Nanobody variants against a Bacillota Rho guanine nucleotide exchange factor

The target is a Rho guanine nucleotide exchange factor from Bacillota, or possibly one domain of it.

Target sequence: MKRNVWLTVHGEQQYEGMSADSSDLRVRGTMEETRDGYLLRYEETDGDGKVTTATRLALAPDCIILTRTGEVTSEMVFAEGKEHTSFYAVPYGTLTVAVKAESVKWKLDEDGGMLALRYAITIGGQRGKCALRIRVRTEE

Starting nanobody sequence: EVQLVESGGGLVQPGRSLTLSCAASGFDVGSWFVGWYRQAPGKQRELVAAIIFGFTFYADSVKGRFTISRDNAKNSIYLQMNSLRPEDTALYYCAARGVLQTRDYWGQGTQVTVSS

Predicted structure:
């Protein structure tokens, strides 16, 4: 069953030679129970209401798959202790992305819950460390 | 609060150069995707140049003539525009987006007019 949810997305990142940075986003989306876990979807719009990015998070017991499509297209697979290489499509080019998840945790039920990731990332040879936390609540 | 303030636009003759500057606050320019867009009257806004994870990307129409750069200490983004042509006439916008954010932040724009 698909449910409407609010997602509070908190991200932290630090690339080599740079200060740590963070962001917060509150957005509407959907949560759907799957055979192995949950599927989260949300879309972002510009100031005119045009969808610019669609995000999909597939949550399974031992991994999270994050897919983005739109102006930026990427797929990242997070499984603890595993490195996954993919592409990060950008305007006028692509970058090779490698992620290695250090911690992958989620706990969701029909009312929502939370997920948390910590991972190392290399994009085009530039190294970084990132954390992502998402709180999910039904709109009821 | 994220803010972007462009400067350096003006009226120049074809073949001349300009440097645009963008002062950023509320984020580190070295940690976000940053870029320059332009919009001519009656046209859609187009990406001209971007820095994504320290790599530069350019539209074909400006490749070899324009150079995007940043100065992390001044938290600023620049566009060096060489060999300017009348078709480069546009309102130029600085833009930035965090890696985990899904929308761009924009400045107010600075006008570049290339005319005899």
């Amino acid at each position: 069953m698909k449910r409407n949810v609010w997602l509070t997305v908190h991200g932290e990142q630090q690339y080599e030679g740079m200060s740590a940075d963070s962001s917060d986003l509150r957005v509407r989306g959907t949560m759907e129970e799957t055979r192995d876990g949950y599927l989260l979807r949300y879309e972002e719009t510009d100031g005119d209401g045009k969808v610019t990015t669609a995000t999909r998070l597939a949550l399974a017991p031992d991994c999270i798959i994050l897919t983005r499509t739109g102006e930026v297209t990427s797929e990242m697979v997070f499984a603890e202790g595993k490195e996954h290489t993919s592409f990060y499509a950008v305007p006028y080019g692509t970058l090779t992305v490698a992620v290695k998840a250090e911690s992958v945790k989620w706990k969701l039920d029909e009312d929502g819950g939370m997920l948390a990731l910590r991972y190392a990332i290399t994009i085009g040879g530039q190294r970084g460390k990132c954390a992502l936390r998402i709180r999910v609540r039904t709109e009821e | 609060e994220v803010q972007l303030v462009e400067s350096g636009g003006g009226l120049v003759q074809p073949g001349r150069s300009l440097t645009l500057s963008c002062a950023a606050s509320g984020f580190d320019v070295g940690s976000w995707f940053v870029g320059w867009y332009r919009q001519a009257p009656g046209k859609q806004r187009e990406l001209v140049a971007a820095i994504i994870f320290g790599f530069t990307f350019y539209a074909d129409s400006v490749k070899g003539r324009f150079t995007i750069s940043r100065d992390n200490a001044k938290n600023s983004i620049y566009l060096q525009m060489n060999s300017l042509r009348p078709e480069d006439t546009a309102l130029y916008y600085c833009a930035a987006r965090g890696v985990l954010q899904t929308r761009d932040y924009w400045g107010q724009g600075t006008q570049v007019t290339v005319s005899s």

All structures and binding outcomes here are computed predictions, and none has been measured.

The first step mutates the binder's CDR3, with residues numbered sequentially along each chain. With V99->Q, predicted binding holds steady. Neither version can be placed on the target with confidence, so contacts cannot tell us why a longer, polar side chain does as well as valine. The starting design remains the current lead.

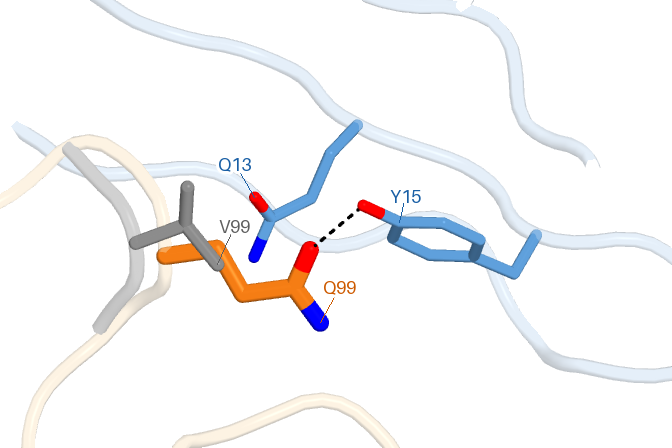
V99->Q near target Q13 and Y15, with the old side chain in gray, the new one in orange and target residues in blue. In every panel, a dashed line is a polar contact in that particular model; the text follows the consensus of the predictions, so the two can differ.

At the same position, the V99->Y mutation compromises predicted affinity. The aromatic ring may be too bulky where valine and glutamine are tolerated, but without a reliable model of the complex this is only a guess. V99 stays.

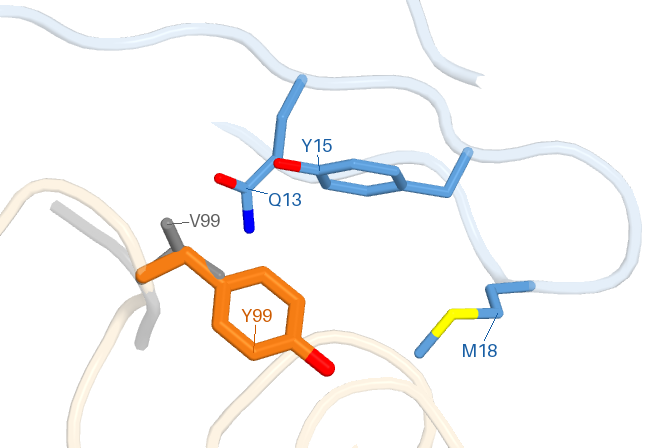
V99->Y, shown with target Q13, Y15 and M18.

When D104->Y is applied in CDR3, binding is expected to strengthen greatly. The nanobody now has a well-defined placement, in which the tyrosine lies against target E71 and hydrogen bonds to it. A plausible reading is that aspartate was repelled by this glutamate, since both are negative, whereas tyrosine is neutral and can donate a hydrogen bond. This variant becomes the current lead.

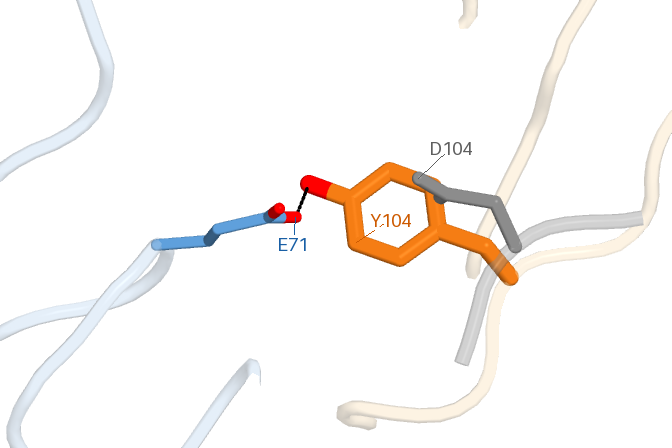
D104->Y beside target E71.

Set against the current lead, Y104->F is predicted to bind worse. Phenylalanine still rests on target E71, but it has no hydroxyl and loses the hydrogen bond, which suggests that the polar tip matters. Other contacts also shift: binder Q101 loses its hydrogen bond to target Q13, and binder V99 replaces L100 against target I123. Y104 is kept.

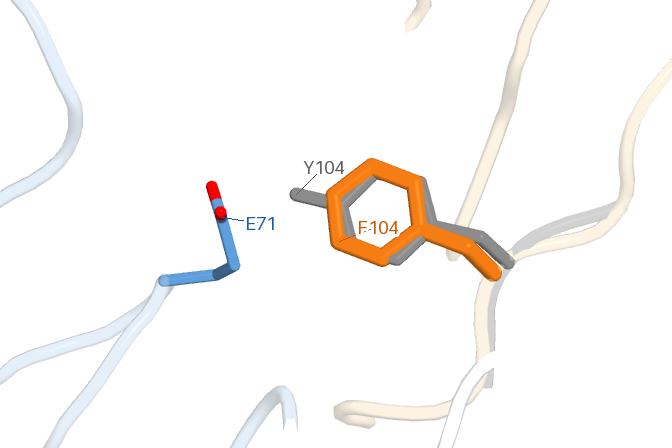
Y104->F beside target E71.

Judged against the current lead, the R97->L variant's modelled hold on the target is far looser. This CDR3 arginine touches target V72 and hydrogen bonds to target Y88. Leucine preserves only the V72 contact, and the backbone hydrogen bond from binder V99 to target Y88 disappears too, as does the packing of binder L100 against target I121. Arginine therefore seems to help seat the neighbouring loop, and it stays.

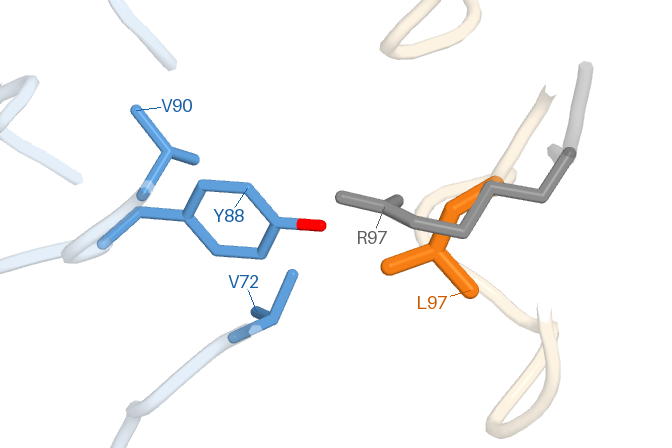
R97->L with target V72, Y88 and V90.

With F55->H in CDR2, the binder is predicted to rank above the current lead. Both rings sit against target L95 and G124, but histidine adds a hydrogen bond to the G124 backbone, which phenylalanine's side chain cannot make. That gain apparently outweighs the loss of binder L100's contact with target I123 and binder T102's hydrogen bond to target E44. H55 is carried forward.

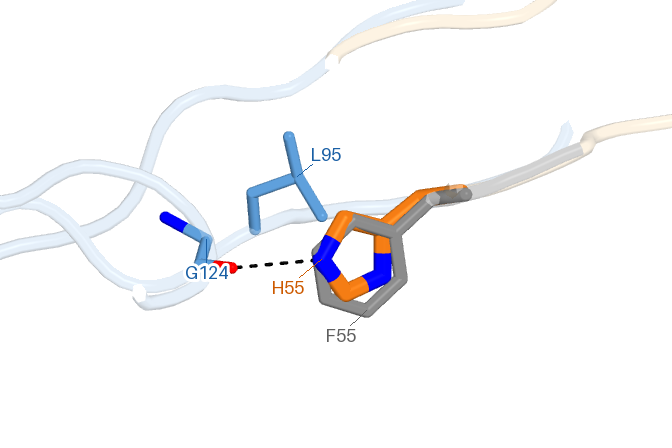
F55->H with target L95 and G124.

With G98->L in CDR3, predicted binding improves. Glycine makes no consistent contact, while leucine reaches target Q13, D21, S22 and S23. These residues are polar, but their carbon atoms still offer a packing surface, and leucine probably fills space that glycine leaves empty. Binder L100 also gains contact with target Y88 and Y119, although binder Q101 gives up hydrogen bonds to target Q13 and S23. L98 joins the current lead.

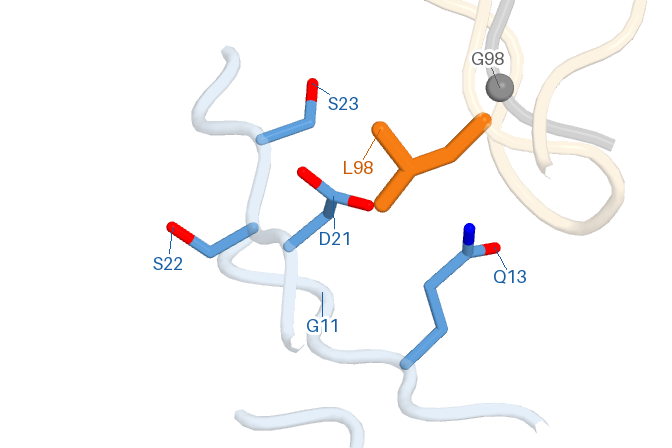
G98->L among target G11, Q13, D21, S22 and S23.

The W32->P mutation in CDR1 severely compromises predicted affinity. Tryptophan lies against target D21 and hydrogen bonds to it, whereas proline touches target Y15 and M18 instead. Next door, binder S31 loses its backbone hydrogen bond to target Q13. Proline cannot donate a hydrogen bond and restricts the backbone, so it may both remove an anchor and reshape the loop. W32 is retained.

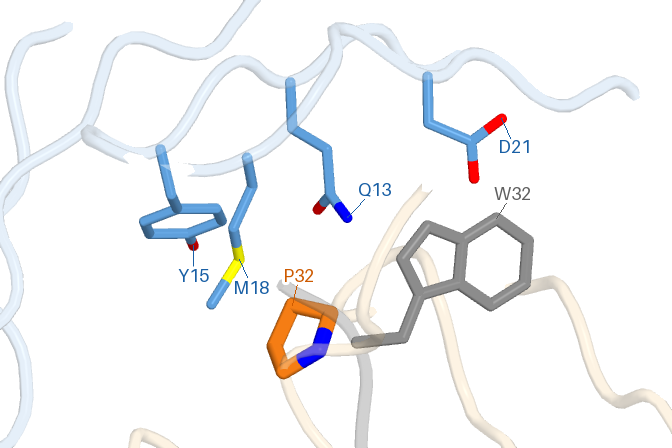
W32->P with target Q13, Y15, M18 and D21.

When H55->Y is applied, modelled binding is essentially unchanged. Tyrosine reproduces histidine's packing against target L95 and G124, along with the hydrogen bond to the G124 backbone. Taken with phenylalanine, this suggests that the site prefers a ring with a polar group and accepts more than one ring size. The current lead keeps H55.

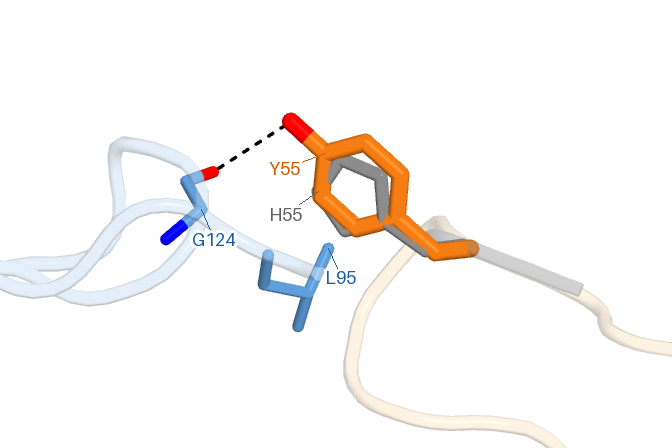
H55->Y with target L95 and G124.

The next step, Y104->H, is computed to be about equivalent to the current lead. By this stage the tyrosine only grazes target E71, and histidine does the same. Both are polar rings that normally lack aspartate's negative charge, which may be enough here. Notice that a hydrogen bond seen in one design can fade as other positions change. Y104 stays.

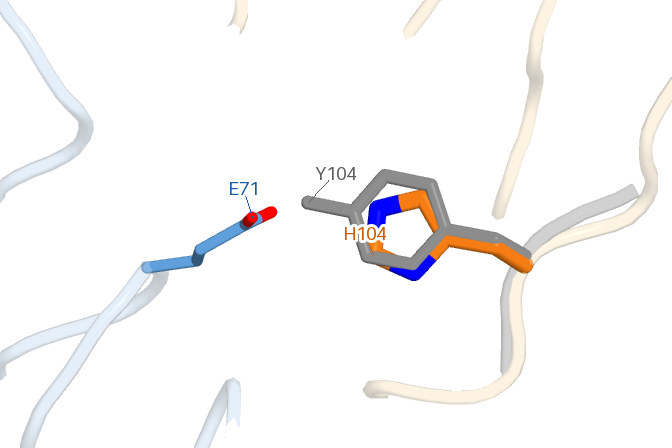
Y104->H beside target E71.

Judged against the current lead, the D28->T variant's predicted hold is neither firmer nor looser. This CDR1 aspartate hardly reaches target S19, while threonine hydrogen bonds to it. The new bond may simply replace one that this loop serine would make with water, leaving little net gain. The mutation is not adopted.

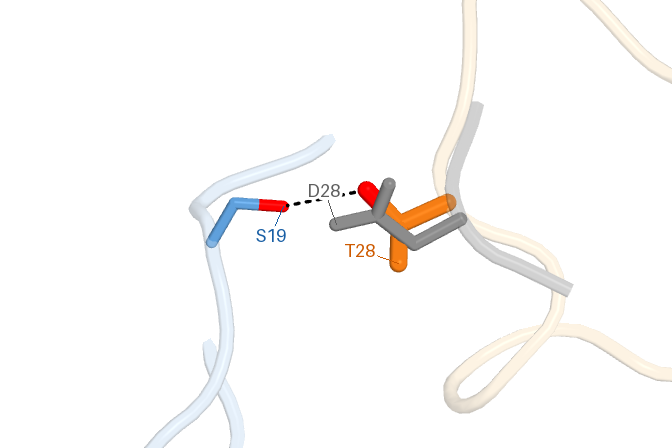
D28->T beside target S19.

With V99->I, the binder is expected to rank alongside the current lead. Valine now leans on target Y88 and hydrogen bonds to it through the binder's backbone. Isoleucine keeps both interactions and also reaches target Y15. The extra carbon seems to fit without adding much, so V99 remains.

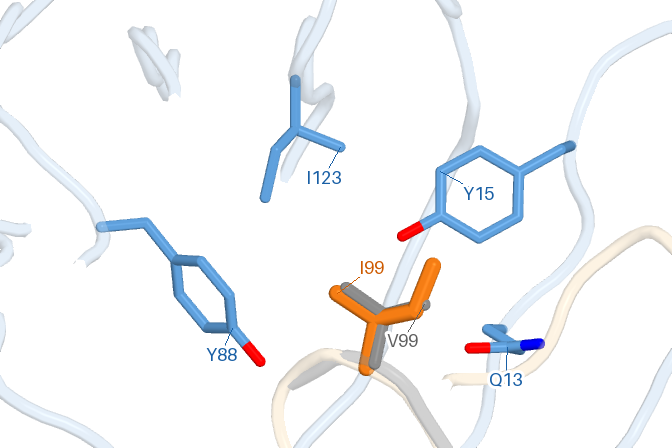
V99->I with target Q13, Y15, Y88 and I123.

With G30->Y in CDR1, predicted binding holds steady. Glycine only brushes target M18, whereas tyrosine packs against M18 and target Q126 and hydrogen bonds to the latter. However, binder F53 loses its own contact with M18, so one aromatic residue may be gaining at another's expense. G30 is kept.

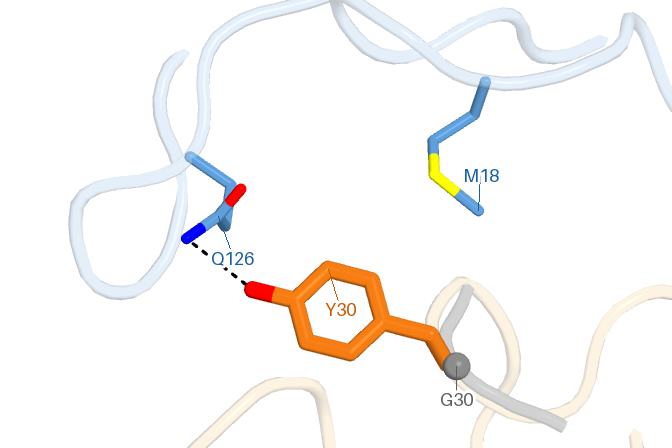
G30->Y with target M18 and Q126.

The L98->N mutation lowers predicted affinity. Asparagine hydrogen bonds to target D21 but gives up leucine's packing across target Q13, D21, S22 and S23. In the binder's CDR1, S31 and W32 lose contacts as well. Since asparagine is close to leucine in size, the comparison suggests that nonpolar packing serves this patch better than an added polar bond. L98 stays.

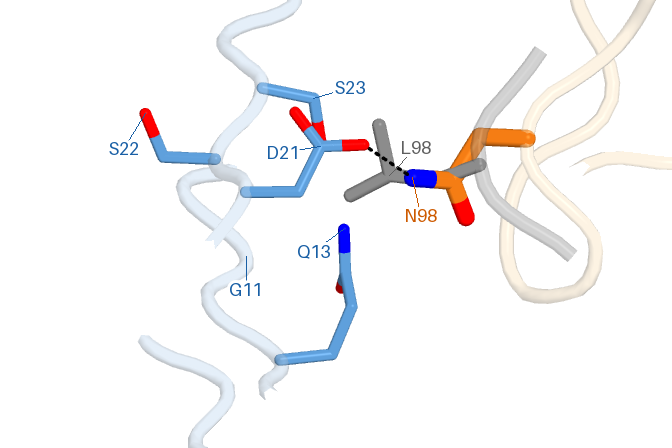
L98->N among target G11, Q13, D21, S22 and S23.

When L98->M is applied, binding is expected to stay about the same. Methionine covers the same target residues as leucine and extends to target E12. This supports the idea that the position needs a sizeable nonpolar side chain, which neither glycine nor asparagine provides. The current lead retains leucine.

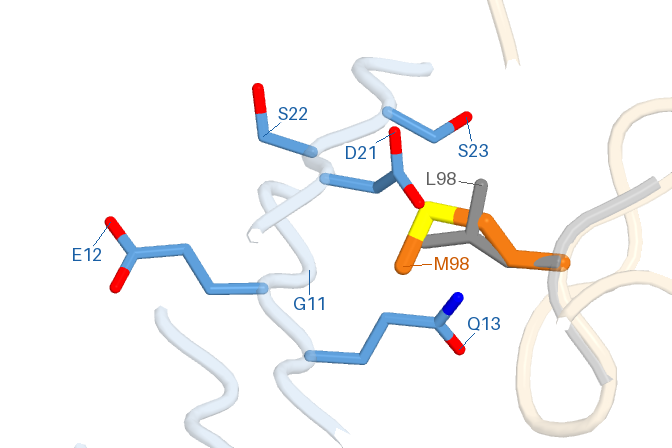
L98->M among target G11, E12, Q13, D21, S22 and S23.

Compared with the current lead, F53->N in CDR2 comes out worse in the prediction. Phenylalanine spans target Y15, M18 and Q126. Asparagine still touches Q126 and forms hydrogen bonds to target Y15 and the backbone of target I123, but the packing against Y15 and M18 is gone. Those bonds probably fail to repay the loss of buried hydrophobic surface, and F53 is kept.

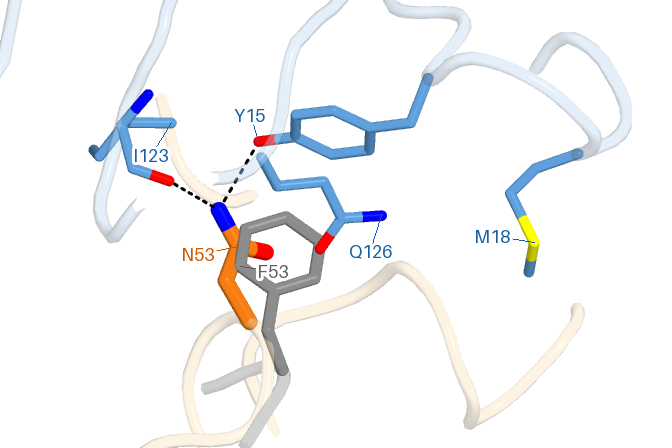
F53->N with target Y15, M18, I123 and Q126.

The G30->N variant's modelled hold on the target is about as firm as the current lead's. Asparagine turns glycine's marginal contact with target M18 into closer packing. As with tyrosine here, more contact brings no clear benefit, so the position appears tolerant. G30 remains.

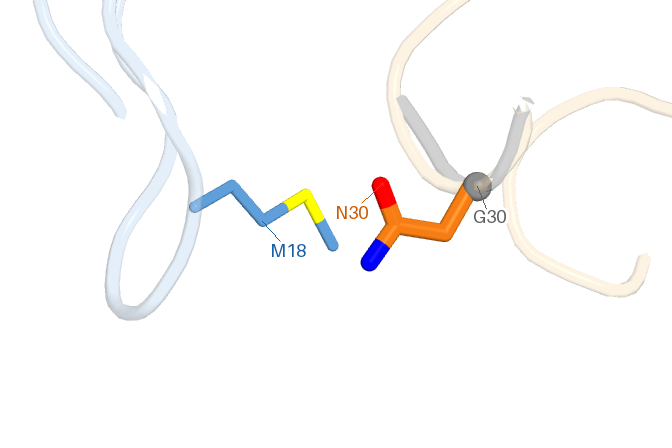
G30->N beside target M18.

With L100->F in CDR3, the binder is predicted to rank below the current lead. Leucine nestles among target Y88, Y119 and I121. Phenylalanine keeps Y88 and I121, loses Y119, adds target M76, V97 and I123, and makes a backbone hydrogen bond to target R68. These contacts alone do not explain the decline, although the larger, rigid ring may fit with some strain. L100 stays.

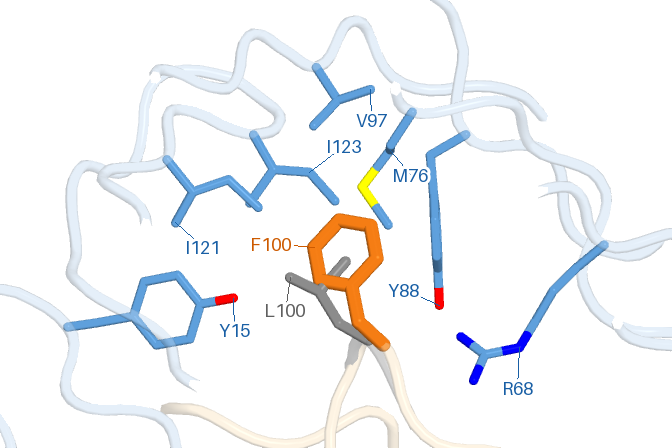
L100->F among target Y15, R68, M76, Y88, V97, I121 and I123.

The best design overall carries D104->Y, F55->H and G98->L. It has a confidently modelled interface and is predicted to bind far better than the starting nanobody.

Final sequence: EVQLVESGGGLVQPGRSLTLSCAASGFDVGSWFVGWYRQAPGKQRELVAAIIFGHTFYADSVKGRFTISRDNAKNSIYLQMNSLRPEDTALYYCAARLVLQTRYYWGQGTQVTVSS

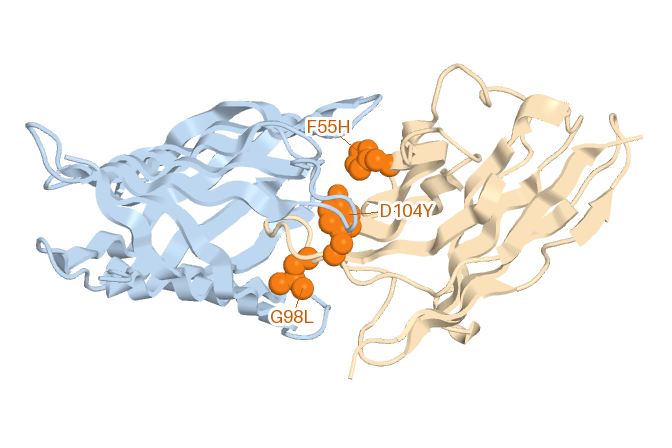
The whole final complex, with the target in pale blue, the binder in pale orange and the side chains that differ from the start as orange spheres.

For this target, the predictions favor a CDR3 that combines polar anchors with well-fitted nonpolar side chains. Binder R97 and the backbone of V99 hydrogen bond to target Y88, while binder L100 sits among target Y88, Y119 and I121. Binder position 98 does best with leucine or methionine, lying across target Q13 and D21 to S23. Position 104, near target E71, favors a polar ring such as tyrosine or histidine, even though its direct contact is slight in the final design.

In the other binder loops, the predictions favor aromatic residues: W32 against target D21, F53 against target Y15 and M18, and histidine or tyrosine at 55 to bond with the backbone of target G124. Binder F33, L47, F57 and A59 also cover the target from V90 to G93, but their preferences are untested. The mutations tried at binder positions 28 and 30 make little difference.

The predictions argue against aspartate at binder position 104, proline at 32, leucine at 97, phenylalanine at 100 and, with less structural support, tyrosine at 99. They also disfavor a ring without a polar group at 55 or 104, glycine at 98, and asparagine in place of hydrophobic packing at 53 or 98. A new hydrogen bond appears most useful here when the packing around it is preserved.